# A nanobody meets a DUF2255 protein

The starting design is a nanobody that sits on its target mainly through two loops, CDR2 and CDR3. That target is a DUF2255 family protein from a Chloroflexota bacterium.

Target: MEIETVSRDGVVHRTIIWIVADDRDAHVRSVRGARGRWYRELRDRPEGALILAGNRVPVRGVAASDAASIELVSDLLRAKYGHRSAASTESMLTPETLPTTLRLEPA

Starting nanobody: DVQLVESGGGLVQPGGSLRLSCAASGRTSRLLITGWFRQAPGKEREFVVAIYGGLTIKDAVSLEGRFTISRDNAKNTVYLQINSLRPEDTAVYYCASTDDVSIPISEWNTNFAYWGQGTLVTVSS

Here is the predicted structure of the unmutated complex.
């Protein structure tokens, strides 16, 4: 799954990301922490898009870096990916990645 | 062990509105994408709209914004609001759900894990 973001100069980028959702919200987290290009671009300009099933879904990236949201997203990551890729899942649970948790809201 | 039950279909005049319901029961925590499909007589079933974590997924081919999906999490129920109904909207409407977000939209007709039995919407003058 990809996130579409726009640079300050108007250049459109699409980056492969991990996404998790429950029955209320969809969330993303940057494996590269705050240095991740898609994360920085979405923080600067929250209007982006999710490429889901070949469909472009307009979204807004909203900070979800409160403790409850971070824990929820960490639990969802473990449940979705923990059995198939434990090492990759742990790379998403580091102190550098946790504060990059964003909720994707309808645009 | 998931069951989906559609309701709310019926006979309606052109220009009217209708709200369909899809009630889910059983292991609903596995239902990540829930969507609506429709099948008109003699036609293939087609994707209408879906919801994923509060996000709406629709076909790039416009239904002119006449179809709106929503969810009531307390009731485990997904709704389809159909406005400005036209005779070509006459179809059996199906609710379906899956936990597999990797399925491309072109395969959704055959690859969703759970399906309801459908509810008929008839639009006639």
């Amino acid at each position: 799954m990809e996130i579409e973001t726009v640079s300050r100069d108007g250049v459109v980028h699409r980056t492969i990301i991990w996404i998790v959702a429950d029955d209320r919200d969809a969330h993303v987290r940057s494996v590269r922490g705050a240095r991740g290009r898609w994360y920085r671009e979405l923080r600067d300009r929250p209007e982006g898009a999710l490429i889901l099933a070949g469909n472009r879904v307009p979204v807004r990236g909203v900070a979800a870096s409160d403790a409850a949201s971070i824990e929820l997203v960490s639990d969802l990551l473990r449940a979705k990916y923990g059995h198939r890729s434990a090492a990759s899942t742990e790379s998403m649970l580091t102190p550098e990645t946790l504060p990059t948790t964003l909720r994707l809201e309808p645009a | 062990d998931v069951q989906l039950v559609e309701s709310g279909g019926g006979l309606v005049q052109p220009g009217g509105s209708l709200r369909l319901s899809c009630a889910a029961s059983g292991r609903t925590s596995r239902l990540l994408i829930t969507g609506w499909f429709r099948q008109a007589p003699g036609k293939e079933r087609e994707f209408v709209v879906a919801i994923y974590g509060g996000l709406t997924i629709k076909d790039a081919v416009s239904l002119e914004g006449r179809f709106t999906i929503s969810r009531d999490n307390a009731k485990n129920t997904v709704y389809l609001q159909i406005n400005s109904l036209r005779p070509e909207d006459t179809a059996v409407y199906y609710c379906a759900s899956t936990d597999d977000v990797s399925i491309p939209i072109s395969e959704w007709n055959t690859n969703f894990a759970y399906w309801g039995q459908g509810t008929l919407v008839t639009v006639s003058s």

Every structure and every effect on binding here is computed, not measured. Numbering is sequential along each chain rather than following an antibody scheme.

In CDR2, Gly53 and Gly54 form backbone hydrogen bonds with target Ala26 and Arg24, respectively. Binder Tyr52 rests against target Ile19, Ala21 and Leu52, binder Leu55 against target strand residues Val59, Leu104, Glu105 and Pro106, and binder Ile57 against target Leu52 and Asn55.

In CDR3, Val101 touches target Met1, while Ile105 and Trp108 meet target Ala53. Framework residues Arg71 and Asn73 hydrogen-bond to the backbone of target Asp23.

Each trial makes swaps in the baseline, the best nanobody so far.

## CDR2 and CDR3 on the target's strands and loops

Q: What does p.Gly54Ser/p.Leu55Val/p.Val101Thr do?

A: Predicted affinity is much lower, and the variant has no reliable pose from which to read contacts. Valine may fall short of the target strands that leucine reaches, and serine may restrict the glycine's bonded backbone. The baseline stays.

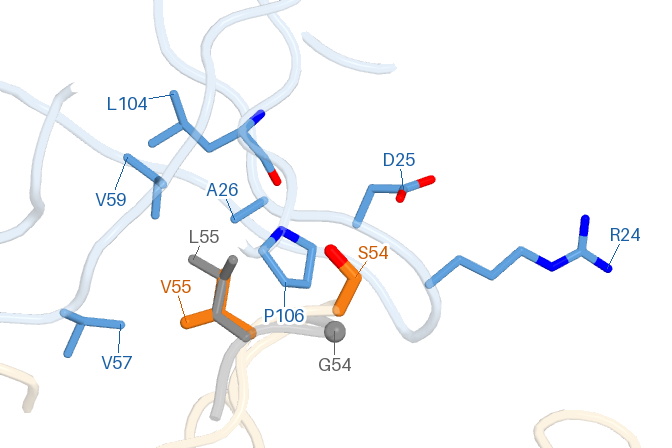
Swaps p.Leu55Val/p.Gly54Ser, with old side chains gray, new ones orange, and target residues including Arg24, Val59 and Leu104 blue. Dashes in these pictures mark polar contacts in a single prediction; the discussion ignores those that don't recur across predictions.

Q: How does p.Gly53Phe/p.Leu55Met/p.Pro104Ile fare?

A: It is expected to hurt badly and is dropped. The pose is uncertain, but a phenyl ring could crowd the spot where binder Gly53 bonds to target Ala26.

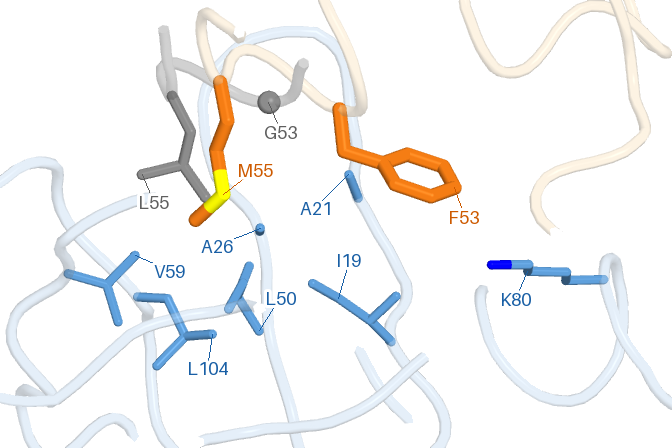
Swaps p.Leu55Met/p.Gly53Phe near target Ile19, Ala26 and Val59.

Q: What about p.Tyr52His/p.Thr56Asn/p.Asp59Gly?

A: Predicted affinity is lower, so the baseline stands. No dependable pose emerges, though the smaller, more polar histidine may cover target Ile19, Ala21 and Leu52 less well than tyrosine.

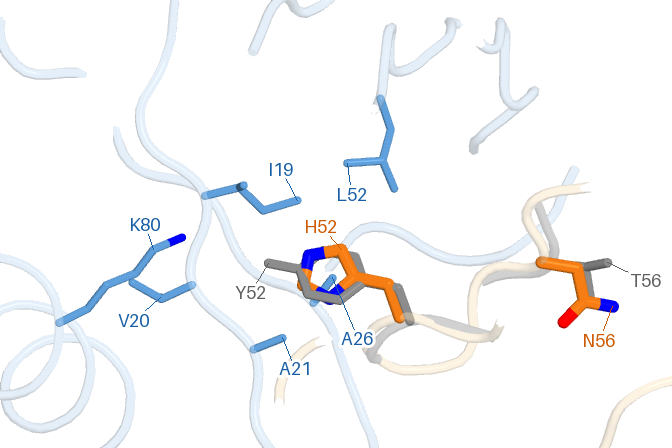
Swaps p.Tyr52His/p.Thr56Asn beside target Ile19, Ala21 and Leu52.

Q: And p.Tyr52Asp/p.Thr56Ser/p.Trp108Phe?

A: Predicted affinity is far lower, and the set is discarded. Burying aspartate's charge in that nonpolar patch is probably costly, although the new placement is unclear.

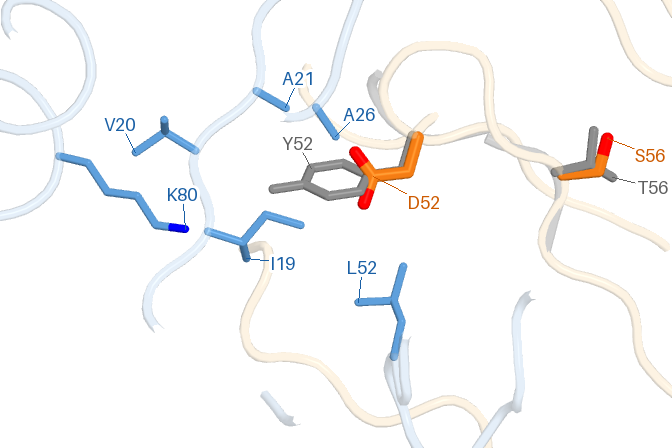
Swaps p.Tyr52Asp/p.Thr56Ser, laid onto the earlier pose, near target Ile19, Ala21 and Leu52.

Q: What follows from p.Lys58Arg/p.Ile103Val/p.Ile105His?

A: This is expected to hurt and is not kept. Of the original residues, only binder Ile105 makes substantial contact, nestling against target Ala53 with a backbone bond. Histidine may fit poorly there, but the model cannot place the variant reliably.

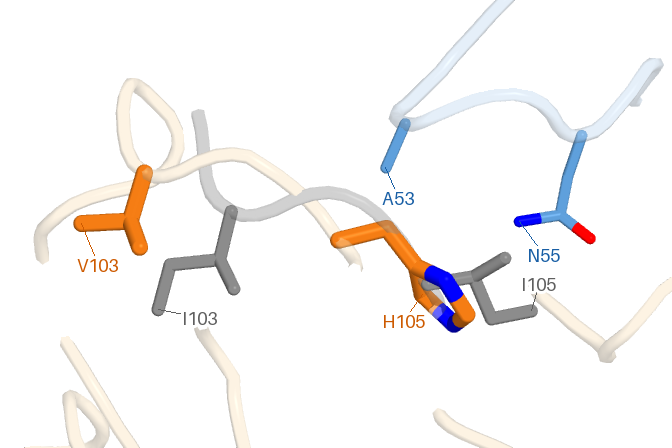
Swaps p.Ile105His/p.Ile103Val beside target Ala53 and Asn55.

Q: How does p.Tyr52Val/p.Gly53Tyr/p.Leu55Trp compare?

A: Its predicted affinity is lower, leaving the baseline unchanged. The swaps remove a ring from the target's Ile19 patch and add two elsewhere in CDR2. With the pose unresolved, a shape mismatch is only a guess.

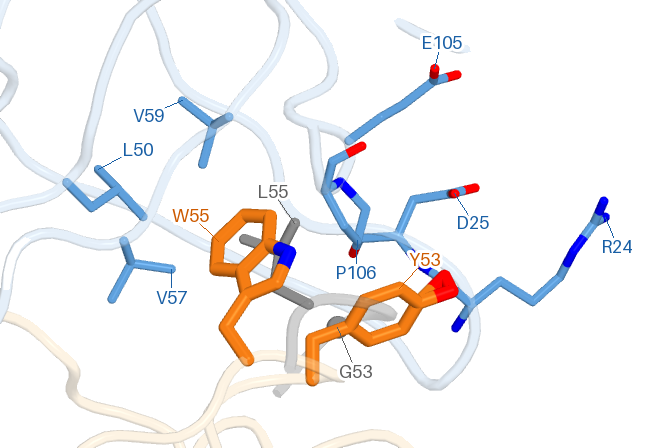
Swaps p.Leu55Trp/p.Gly53Tyr near target Asp25, Val59 and Pro106.

Q: What happens with p.Gly53Glu/p.Gly54Ile/p.Leu55Ile?

A: It is expected to hurt and is set aside, with no trustworthy pose. Glycine allows backbone angles that other residues resist, so replacing both may disrupt the bonds to target Arg24 and Ala26.

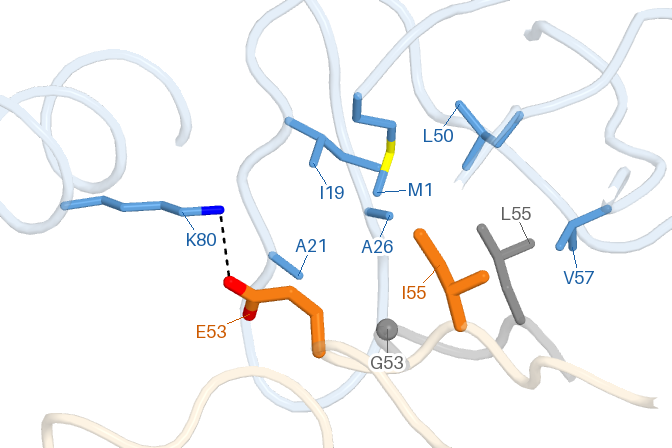
Swaps p.Leu55Ile/p.Gly53Glu near target Ala26, Leu50 and Val57.

Q: Where does p.Leu32Tyr/p.Gly54Ala/p.Thr56Ile lead?

A: To much lower predicted affinity, so the baseline holds. Binder Leu32 and Thr56 only graze the target, making Gly54, bonded to target Arg24, a natural suspect. The larger replacements could also clash, and the uncertain pose cannot settle it.

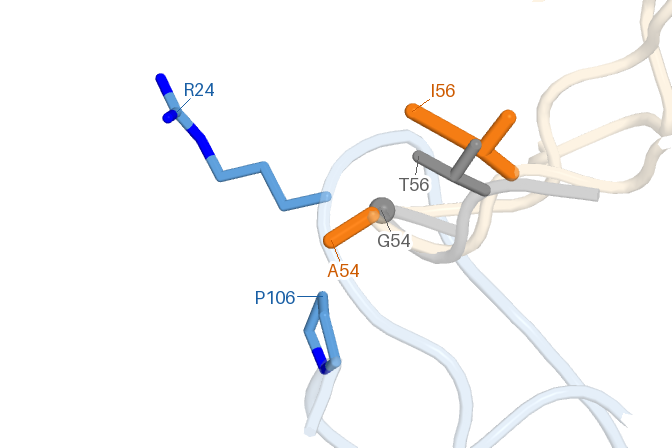
Swaps p.Gly54Ala/p.Thr56Ile with target Arg24 and Pro106.

Q: What is the effect of p.Tyr52Phe/p.Gly53Ile/p.Asp59Ala?

A: Predicted affinity is lower, and nothing carries forward. New contacts cannot be read, but phenylalanine preserves the ring, so branched isoleucine beside target Ala26 seems the likelier problem.

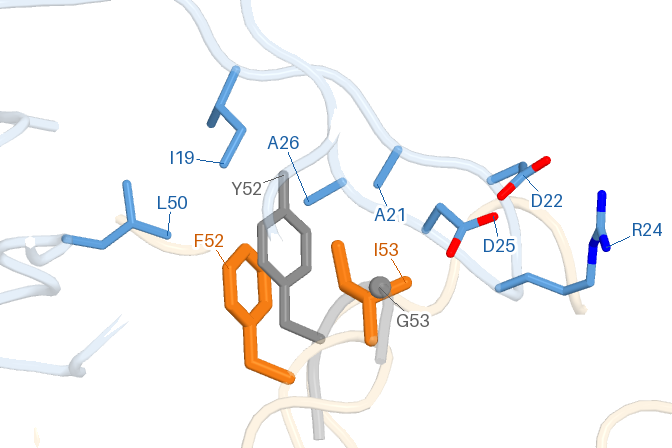
Swaps p.Tyr52Phe/p.Gly53Ile near target Ile19, Ala21 and Ala26.

Q: How about p.Tyr52Ile/p.Ile57Gln/p.Pro104Leu?

A: The combination is expected to hurt and is dropped. Binder Tyr52 and Ile57 both lean on target Leu52. Losing the ring and adding a polar amide may weaken that cover, though no firm pose confirms it.

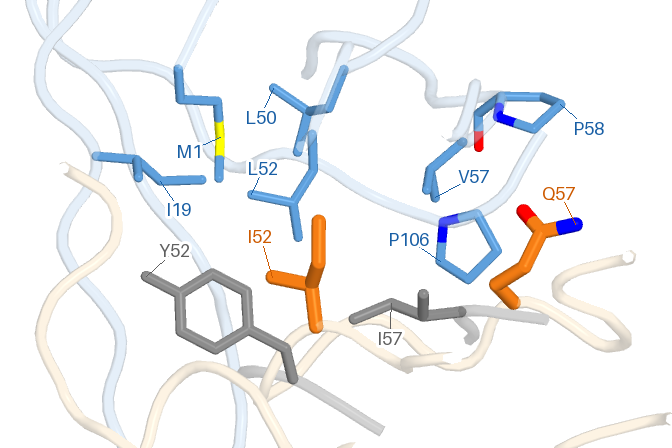
Swaps p.Tyr52Ile/p.Ile57Gln near target Ile19, Leu52 and Val57.

Q: What does p.Tyr52Leu/p.Leu55Ile/p.Ile105Val change?

A: Predicted affinity is lower, and the baseline remains. All three replacements are hydrophobic, yet the pose becomes unreliable, suggesting that these contacts depend on shape as well as greasiness.

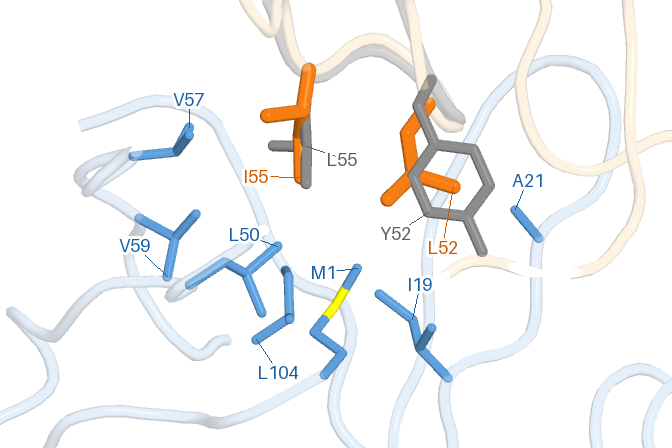
Swaps p.Leu55Ile/p.Tyr52Leu near target Ile19, Val59 and Leu104.

Q: And p.Gly53Leu/p.Ile57Val/p.Ile105Trp?

A: It is expected to hurt greatly and is discarded. Bulk arrives at two backbone bonding sites, opposite target Ala26 and Ala53. Crowding is plausible, but the placement is too doubtful to tell.

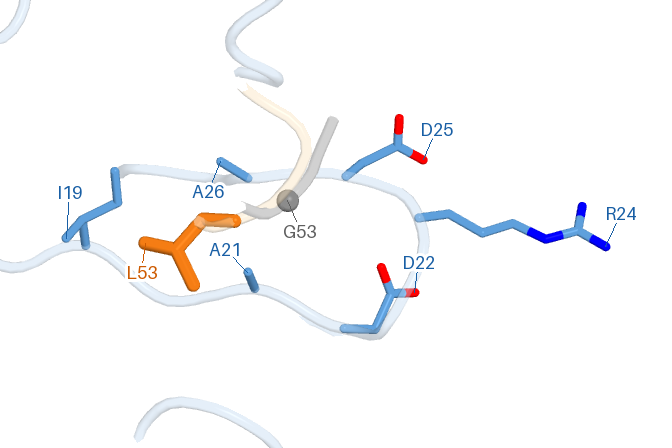
Swap p.Gly53Leu beside target Ala21, Asp25 and Ala26.

## CDR1 and its neighbours

Q: How does p.Leu31Asn/p.Thr110Asp/p.Asn111Gly fare?

A: Predicted affinity is much higher, and all three swaps enter the baseline. Binder Leu31 has no steady contact, whereas Asn31 lies against target Val20 and Lys80. It pairs backbones with target Ala21 and also hydrogen-bonds to the main chain of target Ala21 and Leu76. A small amide suits exposed backbone, offering bonds that leucine's side chain cannot.

Elsewhere, binder Arg30 now reaches target Leu76, binder Tyr52 bonds to target Lys80, and binder Leu55 touches target Ala26. Binder positions 110 and 111 make no lasting contact before or after, so Asn31 probably drives the gain, although it is not tested alone.

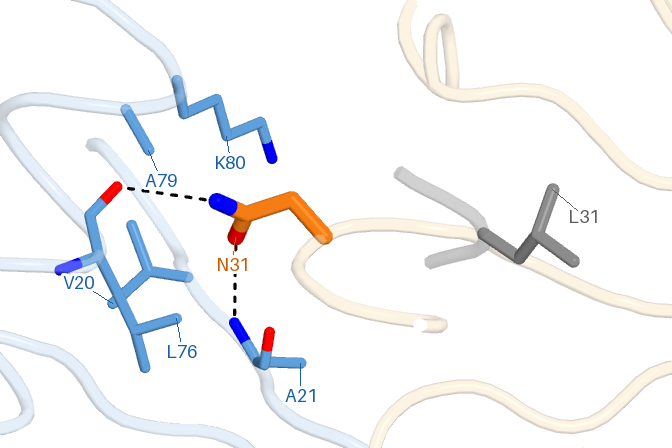
Swap p.Leu31Asn, with the old binder laid onto the new pose, near target Val20, Ala21, Leu76 and Lys80.

Q: What happens with p.Arg30Lys/p.Asn31Val/p.Ile105Leu?

A: Predicted affinity is far lower, so the Asn31 baseline stays. Binder positions 30 and 31 both disengage, and binder Tyr52 loses its bond to target Lys80. Binder Leu105 keeps its hold on target Ala53, though not Asn55. The main loss therefore seems to lie in CDR1, where valine lacks the amide.

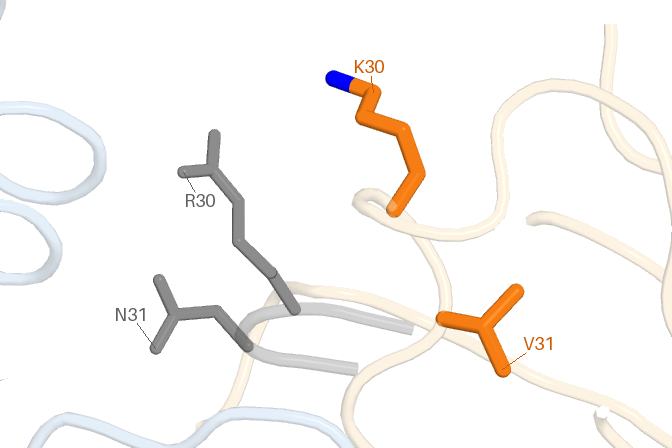
Swaps p.Asn31Val/p.Arg30Lys, with the old binder laid onto the new pose.

Q: What about p.Asn31Ile/p.Gly53Ala/p.Thr56Glu?

A: This is expected to hurt badly and is not kept. Binder Ile31 and Arg30 let go of the target, and binder Tyr52 trades target Ile19 and Lys80 for Leu50. Binder Ala53 touches target Asp25 and Ala26 but loses glycine's backbone bonds to both, suggesting that even a methyl group intrudes. Binder Glu56, like threonine, only brushes target Val57.

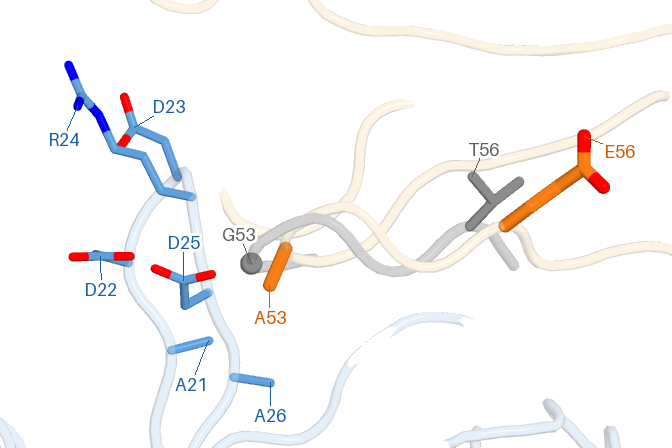
Swaps p.Gly53Ala/p.Thr56Glu near target Arg24, Asp25 and Ala26.

Q: How does p.Arg30Ser/p.Asn31Ile/p.Val101Ile compare?

A: Its predicted affinity is much lower, and the baseline holds. Binder Ile101 still meets target Met1, but binder Ser30 and Ile31 find no steady partner, and the bond to target Lys80 disappears. Losing asparagine's hydrogen bonds is again a likely cause.

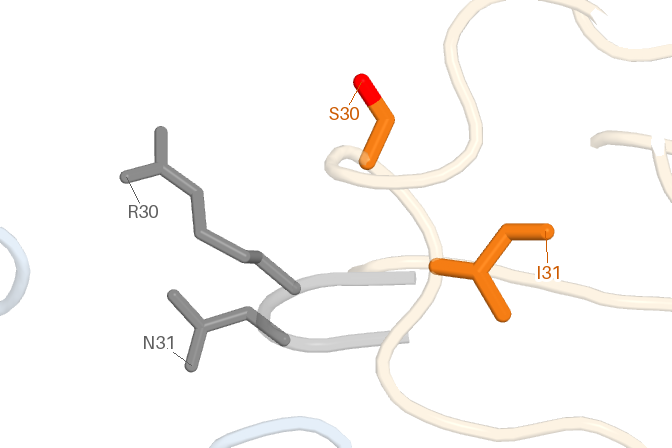
Swaps p.Asn31Ile/p.Arg30Ser, with the old binder laid onto the new pose.

## Across the three binding loops

Q: What does p.Gly53Ile/p.Ile103Met/p.Trp108Ile do?

A: It is expected to hurt severely and is dropped. Isoleucine may obstruct the glycine's backbone pairing with target Asp25 and Ala26, and the tryptophan ring against target Ala53 is gone. Without a reliable pose, neither explanation is certain.

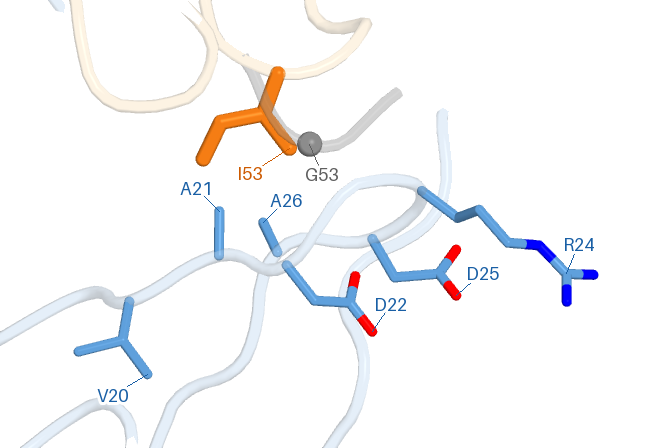
Swap p.Gly53Ile beside target Ala21, Asp25 and Ala26.

Q: What follows from p.Arg30Trp/p.Leu55Trp/p.Ile105Tyr?

A: Predicted affinity is far lower, leaving the baseline in place. Three contacting residues become large aromatics, and the placement turns uncertain. Tryptophan may overfill leucine's site among target Ala26, Val59, Leu104 and Pro106.

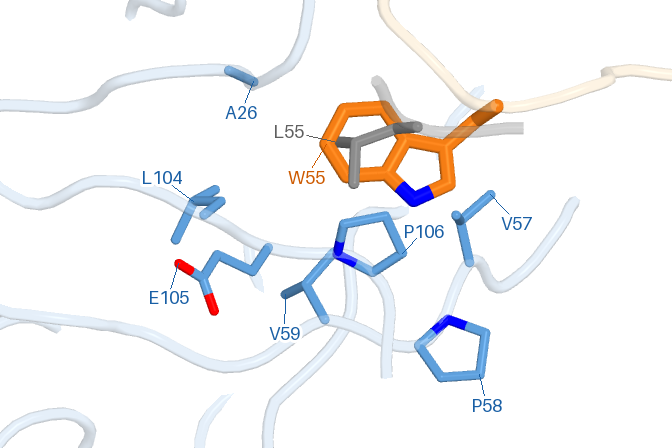
Swap p.Leu55Trp among target Ala26, Val59, Leu104 and Pro106.

Q: How about p.Arg30Ser/p.Tyr52Phe/p.Thr98Ser?

A: This set is expected to help and becomes the baseline. Where binder Arg30 leans on target Leu76, Ser30 bonds to the backbone of target Ala21 and touches Asp22. Serine makes no such contacts next to binder Ile31, so it may rely on Asn31 to position the loop.

Binder Phe52, lacking the hydroxyl, gives up the bond to target Lys80 but keeps the nonpolar patch and adds target Ala26. Binder Leu55 gains target Leu52, and binder Val101 pairs backbones with target Ala53. In exchange, the bonds to target Leu76 and Asp23 from binder Asn31 and Asn73 go, as does binder Ile105's contact with target Asn55. Binder position 98 still has no steady contact, and no single swap can claim the gain.

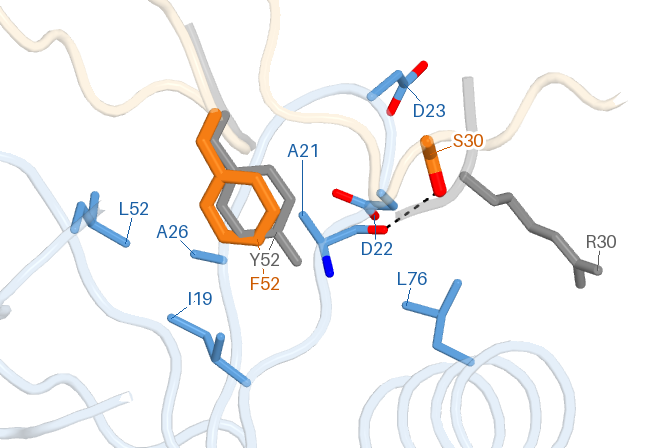
Swaps p.Tyr52Phe/p.Arg30Ser near target Ile19, Ala21, Asp22 and Ala26.

## The whole interface

The best design carries p.Arg30Ser/p.Leu31Asn/p.Tyr52Phe/p.Thr98Ser/p.Thr110Asp/p.Asn111Gly. Its predicted affinity is much higher than the starting design's, and its interface is modelled with confidence.

Final nanobody: DVQLVESGGGLVQPGGSLRLSCAASGRTSSNLITGWFRQAPGKEREFVVAIFGGLTIKDAVSLEGRFTISRDNAKNTVYLQINSLRPEDTAVYYCASSDDVSIPISEWNDGFAYWGQGTLVTVSS

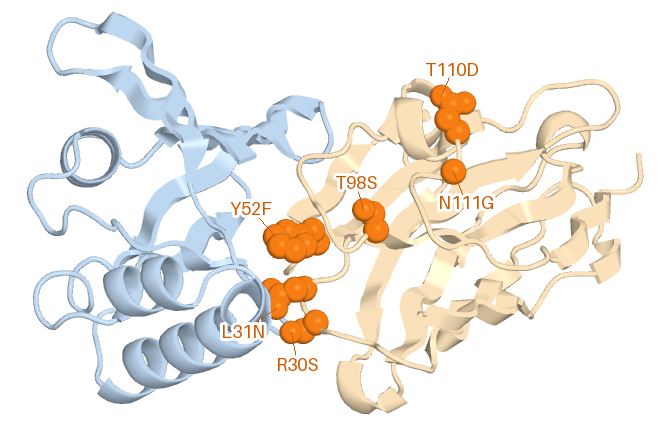
The final complex, with the target pale blue, the binder pale orange and side chains that differ from the start as orange spheres.

The predictions favor a binder that hydrogen-bonds to this target's exposed backbone and covers the nonpolar surface beside it. That means small polar side chains in CDR1, Asn31 with Ser30, facing target Ala21, and glycine at binder position 53 to pair with target Ala26.

For packing, they favor an aromatic ring at binder position 52 over target Ile19, Ala21 and Leu52, with medium aliphatic residues at binder positions 55 and 57. In CDR3, Val101 and Ile105 add nonpolar contact and backbone bonds to target Ala53.

Because the swaps come in groups, the cautions are inferences. On the binder, the predictions argue against branched hydrophobic residues at 31, replacing Gly53 or Gly54, charged or aliphatic residues at 52, and bulky aromatics at 55 or 105.